# Substitutions in a nanobody against uridine/cytidine kinase

The target was uridine/cytidine kinase from Gammaproteobacteria: MRRVIAIAGGSGSGKSTLAAALVASMGQDHATLLPIDAYYHDLAHLGSEEREAVNFDHPDALDLDLFAAHIDALRSGRAVACPTYDFTTHCRLLDTANISPRNTILVEGILVASRADLRATFDTLIFVATDAELRWQRRLQRDQHERGRDLGSIERFWARAEGTFAEWGARAESTADLVVDGGHKVAVMTELVADYLRQQQDH

The starting nanobody, numbered sequentially along its chain, was: QLQLVESGGGLVQAGGSMRLSCAASGFSDDPPMGWHRQAPGKQRELVAKIKGDKTTYDDSVKGRFTISRDNTKNTVYLQMNSLKVEDTAVYYCAAVQSREFLIRRYWGQGTQVTVSS

A model of the two together, with the target as the first chain:
């Protein structure tokens, strides 16, 4: 009955925008989003030097066991306490976000299909294919204008994210059930993807 | 309706050969097609693909596997030579239908290939 739809793609691909638009299109009574980025391990026990050595762009940085357990709970009709994460301190906050089960559970992230056991839980894998140059331009514009980050910081973060995408994320494209051209308007792509997902359920 | 029908799998000894076939029906002329495989506990991965006259192979099978196409039909073949135990997997035929902004991948049901030592 309940289904899990995964949306993968590189940094700046538009996957988060598409995921949010799909939830809005289906209605929040019918779809919910479980963001993989909330599932980074809590690093409160490490000093600042040790935290700097952590590769946050490696699958080991993510609590994928908890992520998988929460997907299973949502699929079974149980609400989950989704972690909240402070990306400036790399710690989990005390607060959690309650996420209620819905008939469609959307998950998205660069690393969402990085483990075979996690991939096996997805009913559908969608890959947002967007040229690296366009993804860089989108990332730069957002981080520079909306978050006030300096260019050196943005470049460092980009280089790590692209390395992870090349090693762990990009291969999802060749096995995805649907590949979406992320260079087009989100409204058009949302409508096409929603129609695809509707046709799958009707059959 | 769009269908993919695989045949040709089975048991073979290491060093042996096997040929897989996949017939596609309901697709446009000359759709991009390929073979993927999934070993126990692993994710499905690309083995070989053919689009028009261009073929692409995973590094692990280059020189041993050959993908080919019947030029009058939507049928592709995977000739597998010098088989290794590591080639043991369920092999899936895939065909691609491209529309404007979407690429939809269709899968066959898979055929087991088992390579014994």
């Amino acid at each position: 009955m309940r289904r899990v739809i995964a949306i993968a793609g590189g940094s700046g691909s538009g996957k988060s925008t598409l995921a949010a638009a799909l939830v809005a299109s289906m209605g929040q009574d019918h779809a919910t989003l479980l963001p993989i980025d909330a599932y980074y391990h809590d690093l409160a026990h490490l000093g600042s030097e040790e935290r700097e050595a952590v590769n946050f762009d490696h699958p080991d940085a993510l609590d994928l066991d908890l992520f998988a357990a929460h997907i299973d709970a949502l699929r079974s009709g149980r609400a989950v306490a989704c972690p909240t994460y402070d990306f400036t301190t790399h710690c989990r906050l005390l607060d959690t976000a309650n996420i209620s089960p819905r008939n469609t559970i959307l998950v998205e992230g660069i690393l969402v299909a990085s483990r075979a056991d996690l991939r096996a839980t997805f009913d559908t894998l969608i890959f947002v294919a967007t040229d690296a140059e366009l993804r860089w331009q989108r990332r730069l514009q957002r981080d520079q204008h909306e978050r006030g980050r300096d260019l050196g910081s943005i470049e460092r973060f980009w280089a790590r994210a692209e390395g992870t995408f090349a090693e762990w994320g990009a291969r999802a494209e060749s096995t995805a059930d649907l590949v979406v051209d992320g260079g087009h308007k989100v409204a058009v792509m949302t409508e096409l993807v929603a129609d695809y997902l509707r046709q799958q359920q009707d059959h | 309706q769009l269908q993919l029908v695989e045949s040709g799998g089975g048991l073979v000894q290491a060093g042996g050969s096997m040929r897989l076939s996949c017939a596609a029906s309901g697709f446009s002329d000359d759709p991009p097609m390929g073979w993927h495989r999934q070993a126990p506990g692993k994710q499905r991965e690309l083995v070989a693909k053919i689009k028009g006259d261009k073929t692409t192979y995973d590094d692990s099978v280059k020189g041993r596997f050959t993908i080919s196409r019947d030029n009058t039909k939507n049928t592709v073949y995977l000739q597998m030579n010098s088989l290794k135990v590591e080639d043991t997997a369920v092999y899936y035929c895939a065909a691609v239908q491209s529309r404007e902004f979407l690429i939809r991948r269709y899968w066959g049901q898979g055929t087991q290939v088992t390579v014994s030592s």

Nothing was measured in the lab, so every structure and outcome here is a computational prediction.

Variant 1. Changing the binder's isoleucine 103 to valine, arginine 104 to lysine and arginine 105 to histidine made predicted binding far weaker than in the starting design, the initial reference. These CDR3 residues had paired backbones with target Val179 and Asp177, while the Arg105 side chain hydrogen-bonded to the target backbone at Glu173 and Ala176. The variant had no reliable pose, so its contacts could not be read.

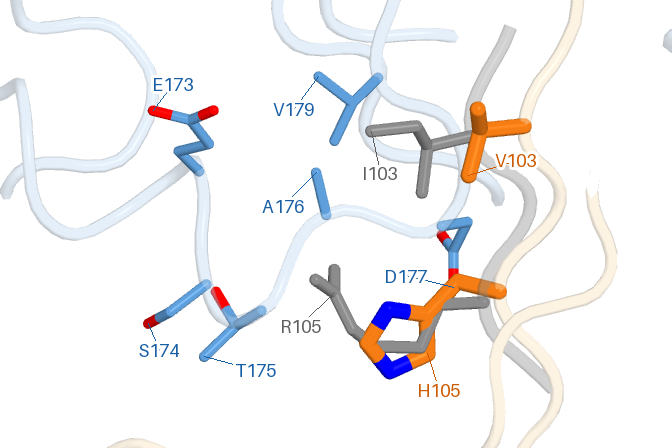
Arginine 105 to histidine and isoleucine 103 to valine are overlaid on the reference pose (old side chains gray, new orange), with target residues including Glu173, Asp177 and Val179 in blue. Only one of the repeated predictions is pictured each time, with dashes for its possible hydrogen bonds; the text counts only contacts that most of the models share.

Variant 2. Leucine 102 to threonine with arginine 105 to tyrosine was predicted to impair binding severely. Binder Leu102 had rested against target Leu178, Val180 and Leu192, a hydrophobic patch between strand and helix. Threonine probably suited it poorly, but Arg105 went too, and the nanobody could not be placed with confidence.

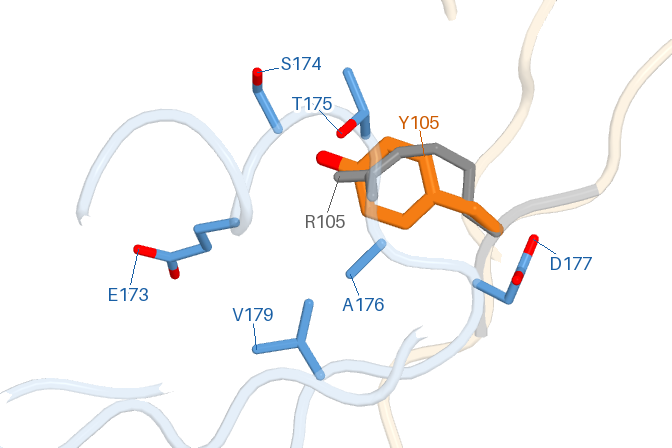
Arginine 105 to tyrosine is overlaid on the reference pose near target Glu173, Ser174 and Asp177.

Variant 3. With isoleucine 103 to methionine and arginine 104 to serine, computed binding went up. Binder Met103 kept the backbone hydrogen bond to target Val179 and added packing against it, whereas Ser104 only grazed target Leu178 and Tyr196, where arginine had packed. Either the added packing or the removal of a charge from that hydrophobic surface may have helped. This became the reference.

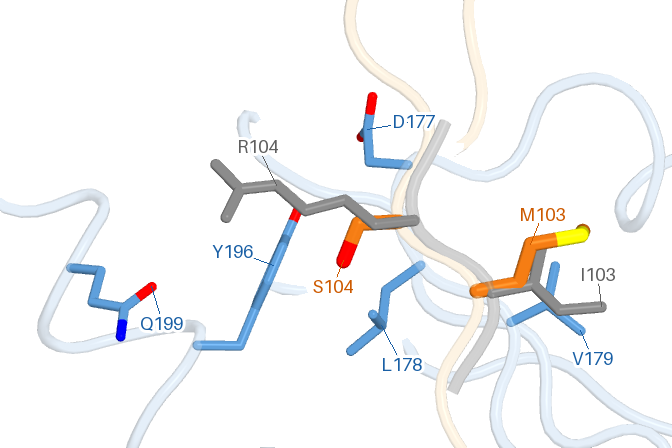
Isoleucine 103 to methionine and arginine 104 to serine are shown with target Leu178, Val179 and Tyr196.

Variant 4. Methionine 103 to valine, serine 104 to tryptophan and arginine 105 to lysine were together expected to reduce affinity sharply. Binder Arg105 had been bonding to the backbone of target Glu173, Ser174 and Ala176, a network that lysine's single amino group would struggle to reproduce. Without a trustworthy pose, that explanation remained tentative.

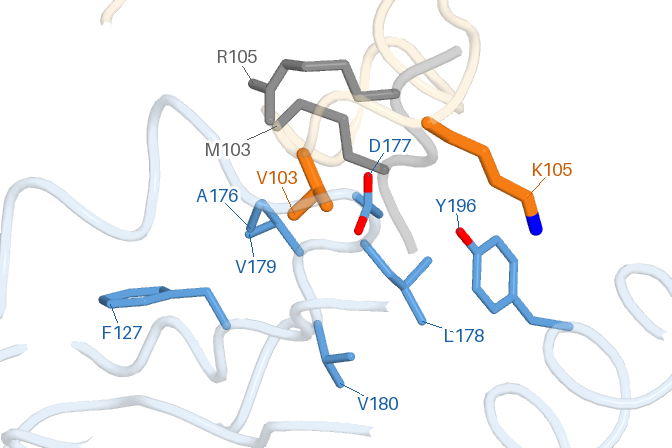
Arginine 105 to lysine and methionine 103 to valine are overlaid on the reference pose near target Ala176, Asp177 and Val179.

Variant 5. Serine 104 to isoleucine was predicted to improve binding. Where the binder's serine had hardly reached target Leu178 and Tyr196, isoleucine packed against both, suggesting a gain from covering these nonpolar surfaces. The variant replaced the reference.

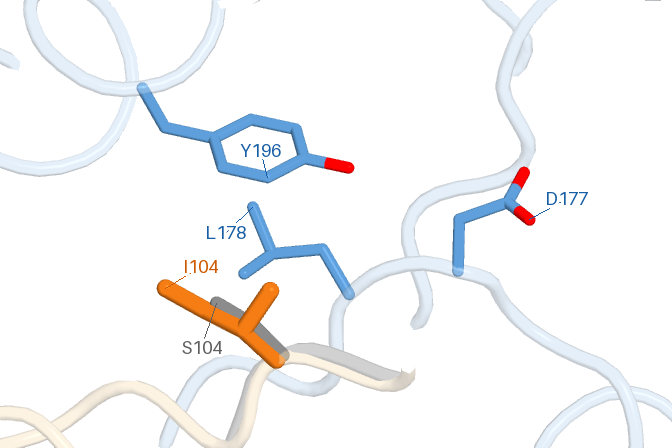
Serine 104 to isoleucine is shown with target Asp177, Leu178 and Tyr196.

Variant 6. Phenylalanine 101 to glycine left computed binding about the same. The binder lost the ring's contacts with target His184, Val188 and Leu192 but kept its backbone bond to Asp181, so the ring appeared dispensable. The reference stayed as it was.

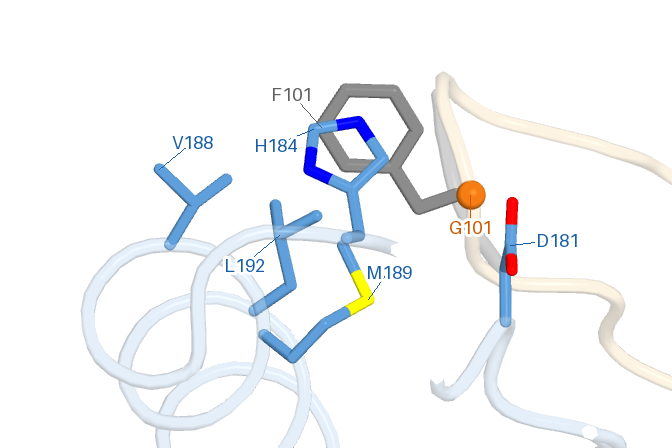
Phenylalanine 101 to glycine is shown with target Asp181, His184, Val188 and Leu192.

Variant 7. Glutamate 100 to proline was expected to have little effect on affinity. Contact with target Leu192 loosened, and binder Leu46 no longer leaned on target Ser174. Neither contact seemed critical, and the substitution was not kept.

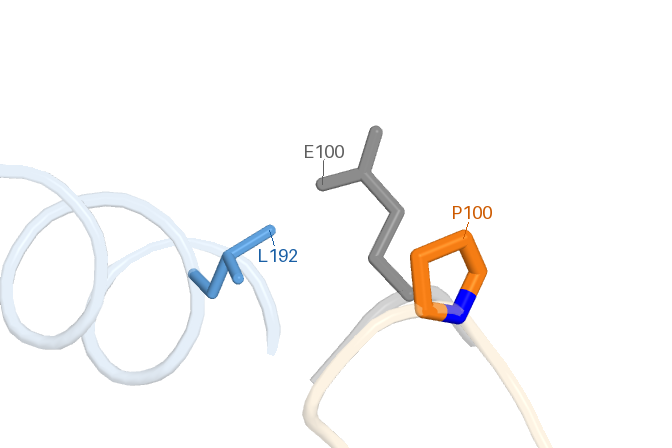
Glutamate 100 to proline is shown beside target Leu192.

Variant 8. A nanobody combining aspartate 30 to asparagine, phenylalanine 101 to glycine and methionine 103 to threonine was expected to be a stronger binder. Position 30, in CDR1, made no lasting target contact before or after. Binder Gly101 and Thr103 kept the backbone bonds to target Asp181 and Val179 but gave up side-chain packing, and binder Leu102 lost contact with target Val180. The contacts did not explain the gain. All three substitutions passed into the reference.

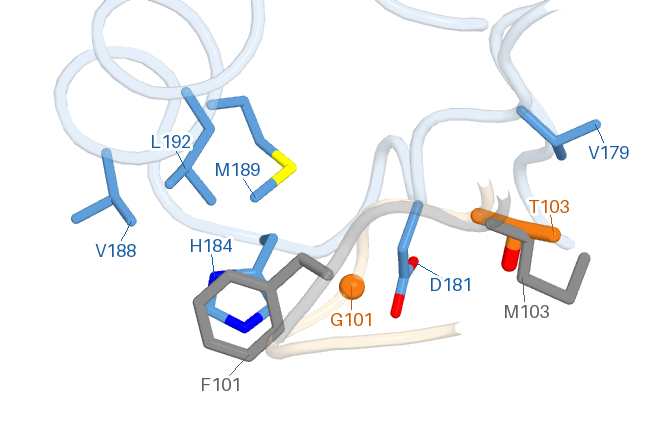
Phenylalanine 101 to glycine and methionine 103 to threonine are shown with target Val179, Asp181 and His184.

Variant 9. After leucine 102 to phenylalanine and arginine 105 to tyrosine, computed binding went down steeply. Binder Phe102 covered more of the hydrophobic patch, adding target Val180, Val193 and Tyr196. Binder Tyr105 kept the backbone pairing with target Asp177 but lost arginine's bonds to Glu173, Ser174 and Ala176, and the framework's Trp107 lost its own bond to Asp177. Those losses plausibly outweighed the wider packing.

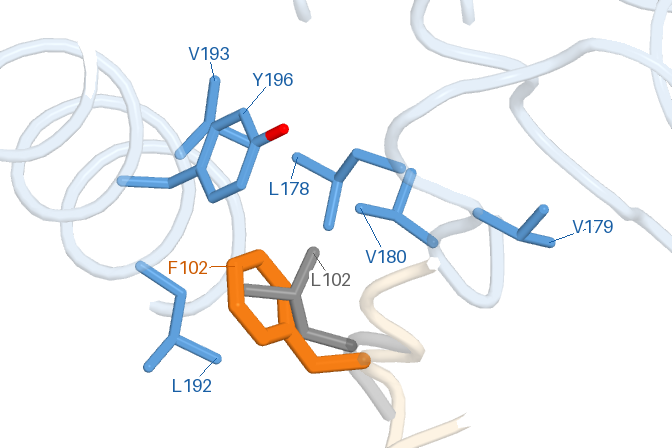
Leucine 102 to phenylalanine is shown with target Leu178, Val180, Leu192, Val193 and Tyr196.

Variant 10. Glutamate 100 to valine, leucine 102 to valine and arginine 105 to lysine gave much weaker predicted binding. In the binder, position 100 remained peripheral and Val102 still met the hydrophobic patch. The Lys105 side chain bonded to the backbone of target Ser174 but missed Glu173 and Ala176, making it the likeliest cause.

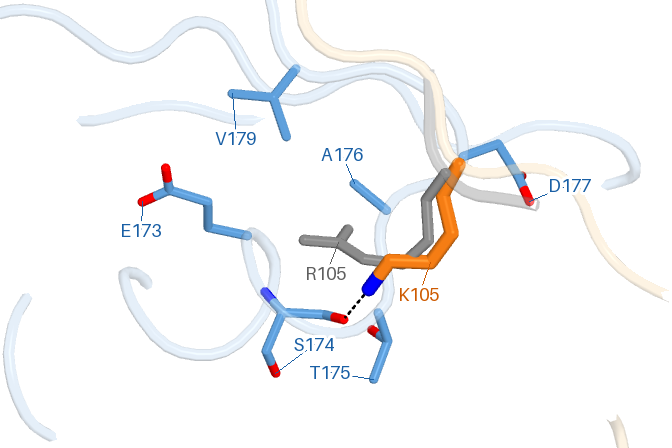
Arginine 105 to lysine is shown with target Glu173, Ser174, Ala176 and Asp177.

Variant 11. Threonine 103 to phenylalanine with isoleucine 104 to methionine was expected to reduce affinity greatly. Binder Thr103 had paired with target Val179, and Ile104 had lain against target Tyr196. No dependable pose emerged even with Arg105 present, perhaps because the new side chains disturbed the strand pairing.

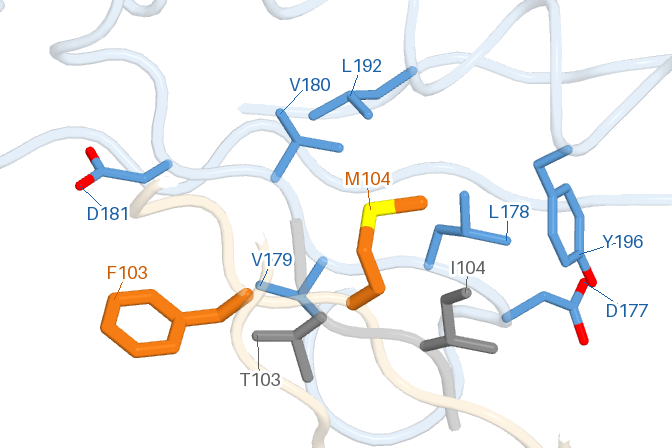
Isoleucine 104 to methionine and threonine 103 to phenylalanine are shown with target Leu178, Val179 and Tyr196.

Variant 12. With arginine 99 to isoleucine, glutamate 100 to leucine and glycine 101 to asparagine, the nanobody was expected to be a far weaker binder. Yet its Ile99 now brushed target Leu192, its Leu100 packed there, and its Asn101 added hydrogen bonds to target Asp181 and His184, where glycine had offered only a backbone bond to Asp181. These richer contacts left the loss unexplained.

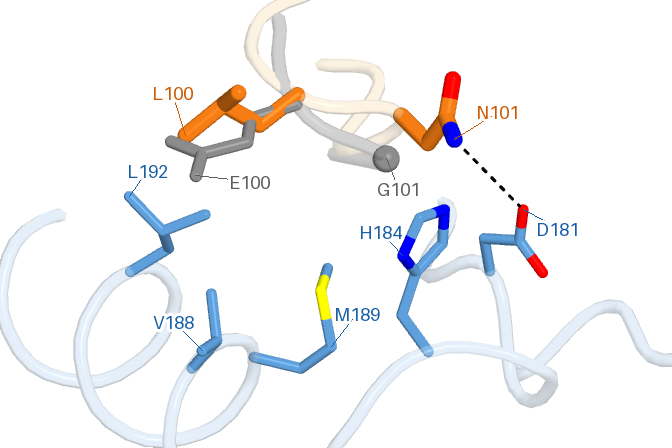
Glycine 101 to asparagine and glutamate 100 to leucine are shown with target Asp181, His184 and Leu192.

Variant 13. Glycine 101 to alanine left predicted binding essentially unchanged. The binder kept its backbone bond to target Asp181 and gained contact with His184, while neighbouring residues picked up packing on target Leu192 and Val180. Extra packing here again seemed to count for little, and the reference retained glycine.

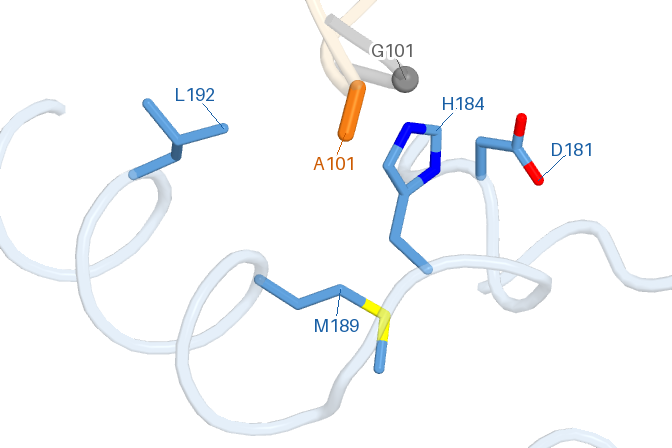
Glycine 101 to alanine is shown with target Asp181, His184 and Leu192.

Variant 14. Glycine 101 to isoleucine, leucine 102 to aspartate and arginine 105 to lysine were predicted to impair binding heavily. No convincing pose was found. Putting a carboxylate where binder Leu102 had met target Leu178 and Leu192 was probably costly, as was losing the arginine's hydrogen bonds, but the effects could not be separated.

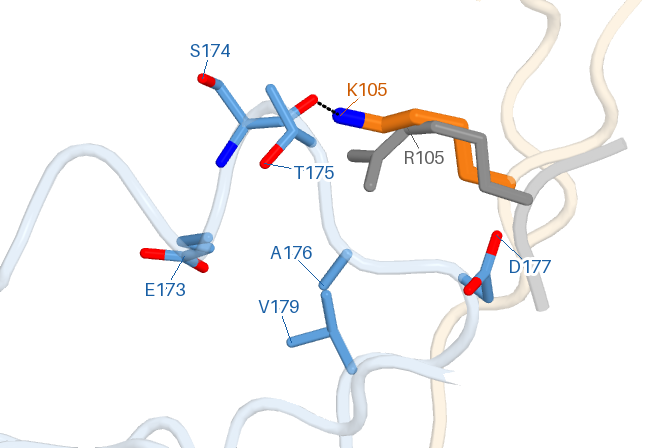
Arginine 105 to lysine is shown beside target Glu173, Ser174 and Ala176.

Variant 15. With leucine 102 to methionine and isoleucine 104 to asparagine, computed binding went far down. Binder Met102 still touched target Leu178 and Leu192, and binder Asn104 still touched target Tyr196, although the framework's Gln43 lost its bond to the backbone of target Ala113. A polar amide may have been a poor replacement for isoleucine, but such similar contacts settled little.

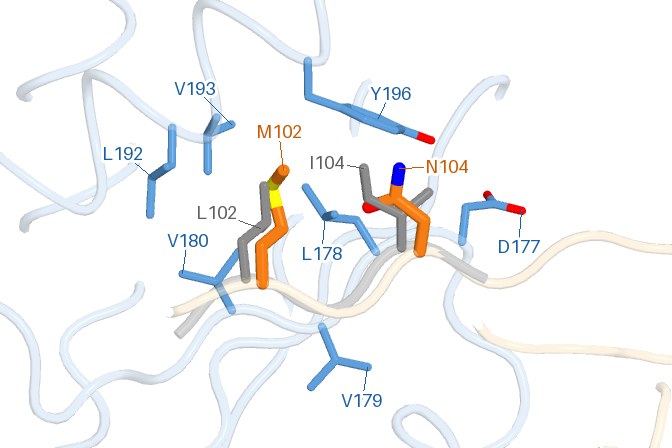
Leucine 102 to methionine and isoleucine 104 to asparagine are shown with target Leu178, Leu192 and Tyr196.

Variant 16. For threonine 103 to valine with isoleucine 104 to phenylalanine, predicted binding was much weaker. The pose was too uncertain to show what became of the contacts with target Val179 and Tyr196. A ring at binder position 104 may have been too bulky, though every variant carrying Val103 also fared badly.

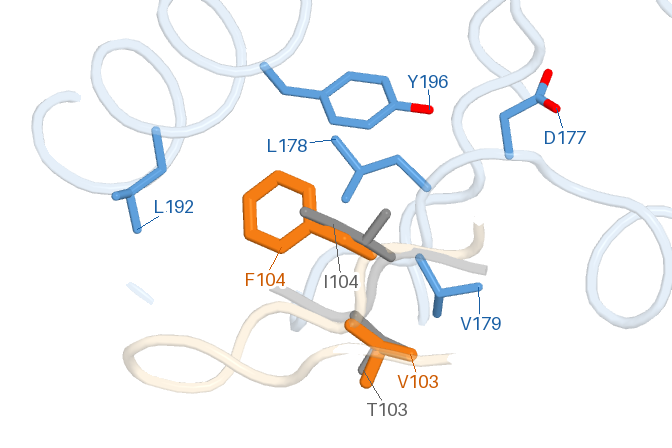
Isoleucine 104 to phenylalanine and threonine 103 to valine are shown with target Leu178, Val179 and Tyr196.

The best design overall was variant 8, expected to be a far stronger binder than the start. It carried aspartate 30 to asparagine, phenylalanine 101 to glycine, isoleucine 103 to threonine and arginine 104 to isoleucine.

Its sequence was: QLQLVESGGGLVQAGGSMRLSCAASGFSDNPPMGWHRQAPGKQRELVAKIKGDKTTYDDSVKGRFTISRDNTKNTVYLQMNSLKVEDTAVYYCAAVQSREGLTIRYWGQGTQVTVSS

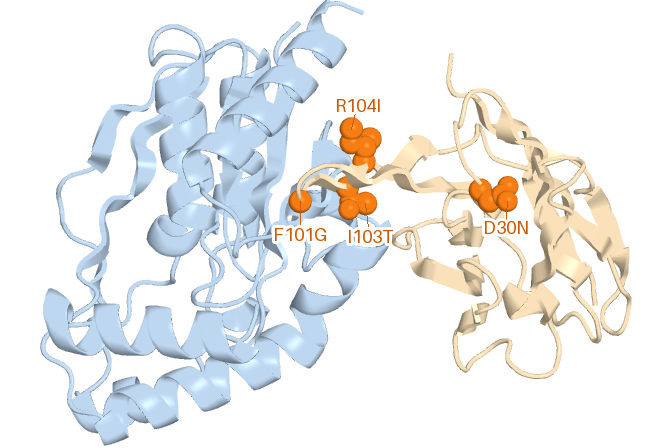
The whole final complex is shown with the target pale blue, the binder pale orange and the substituted side chains as orange spheres.

The predictions favored a CDR3 running alongside the target's strand, with binder positions 101, 103 and 105 pairing backbones with target Asp181, Val179 and Asp177. Framework residues His36, Gln43, Leu46 and Trp107 supported it at the target's Ala113 to Arg119 and Ser174 to Asp177 segments.

Among binder side chains, they favored arginine at 105 to hydrogen-bond to the target backbone, leucine at 102 against target Leu178 and Leu192, and isoleucine at 104 against target Tyr196, the only substitution shown to help alone. Position 101 needed no side chain, and 103 accepted isoleucine, methionine or threonine. The predictions argued against replacing Arg105 or Leu102, putting valine or phenylalanine at 103, putting an aromatic residue, methionine or asparagine at 104, or making 99 and 100 hydrophobic, although each warning rested on combined substitutions. Added contacts alone were a poor guide to predicted affinity.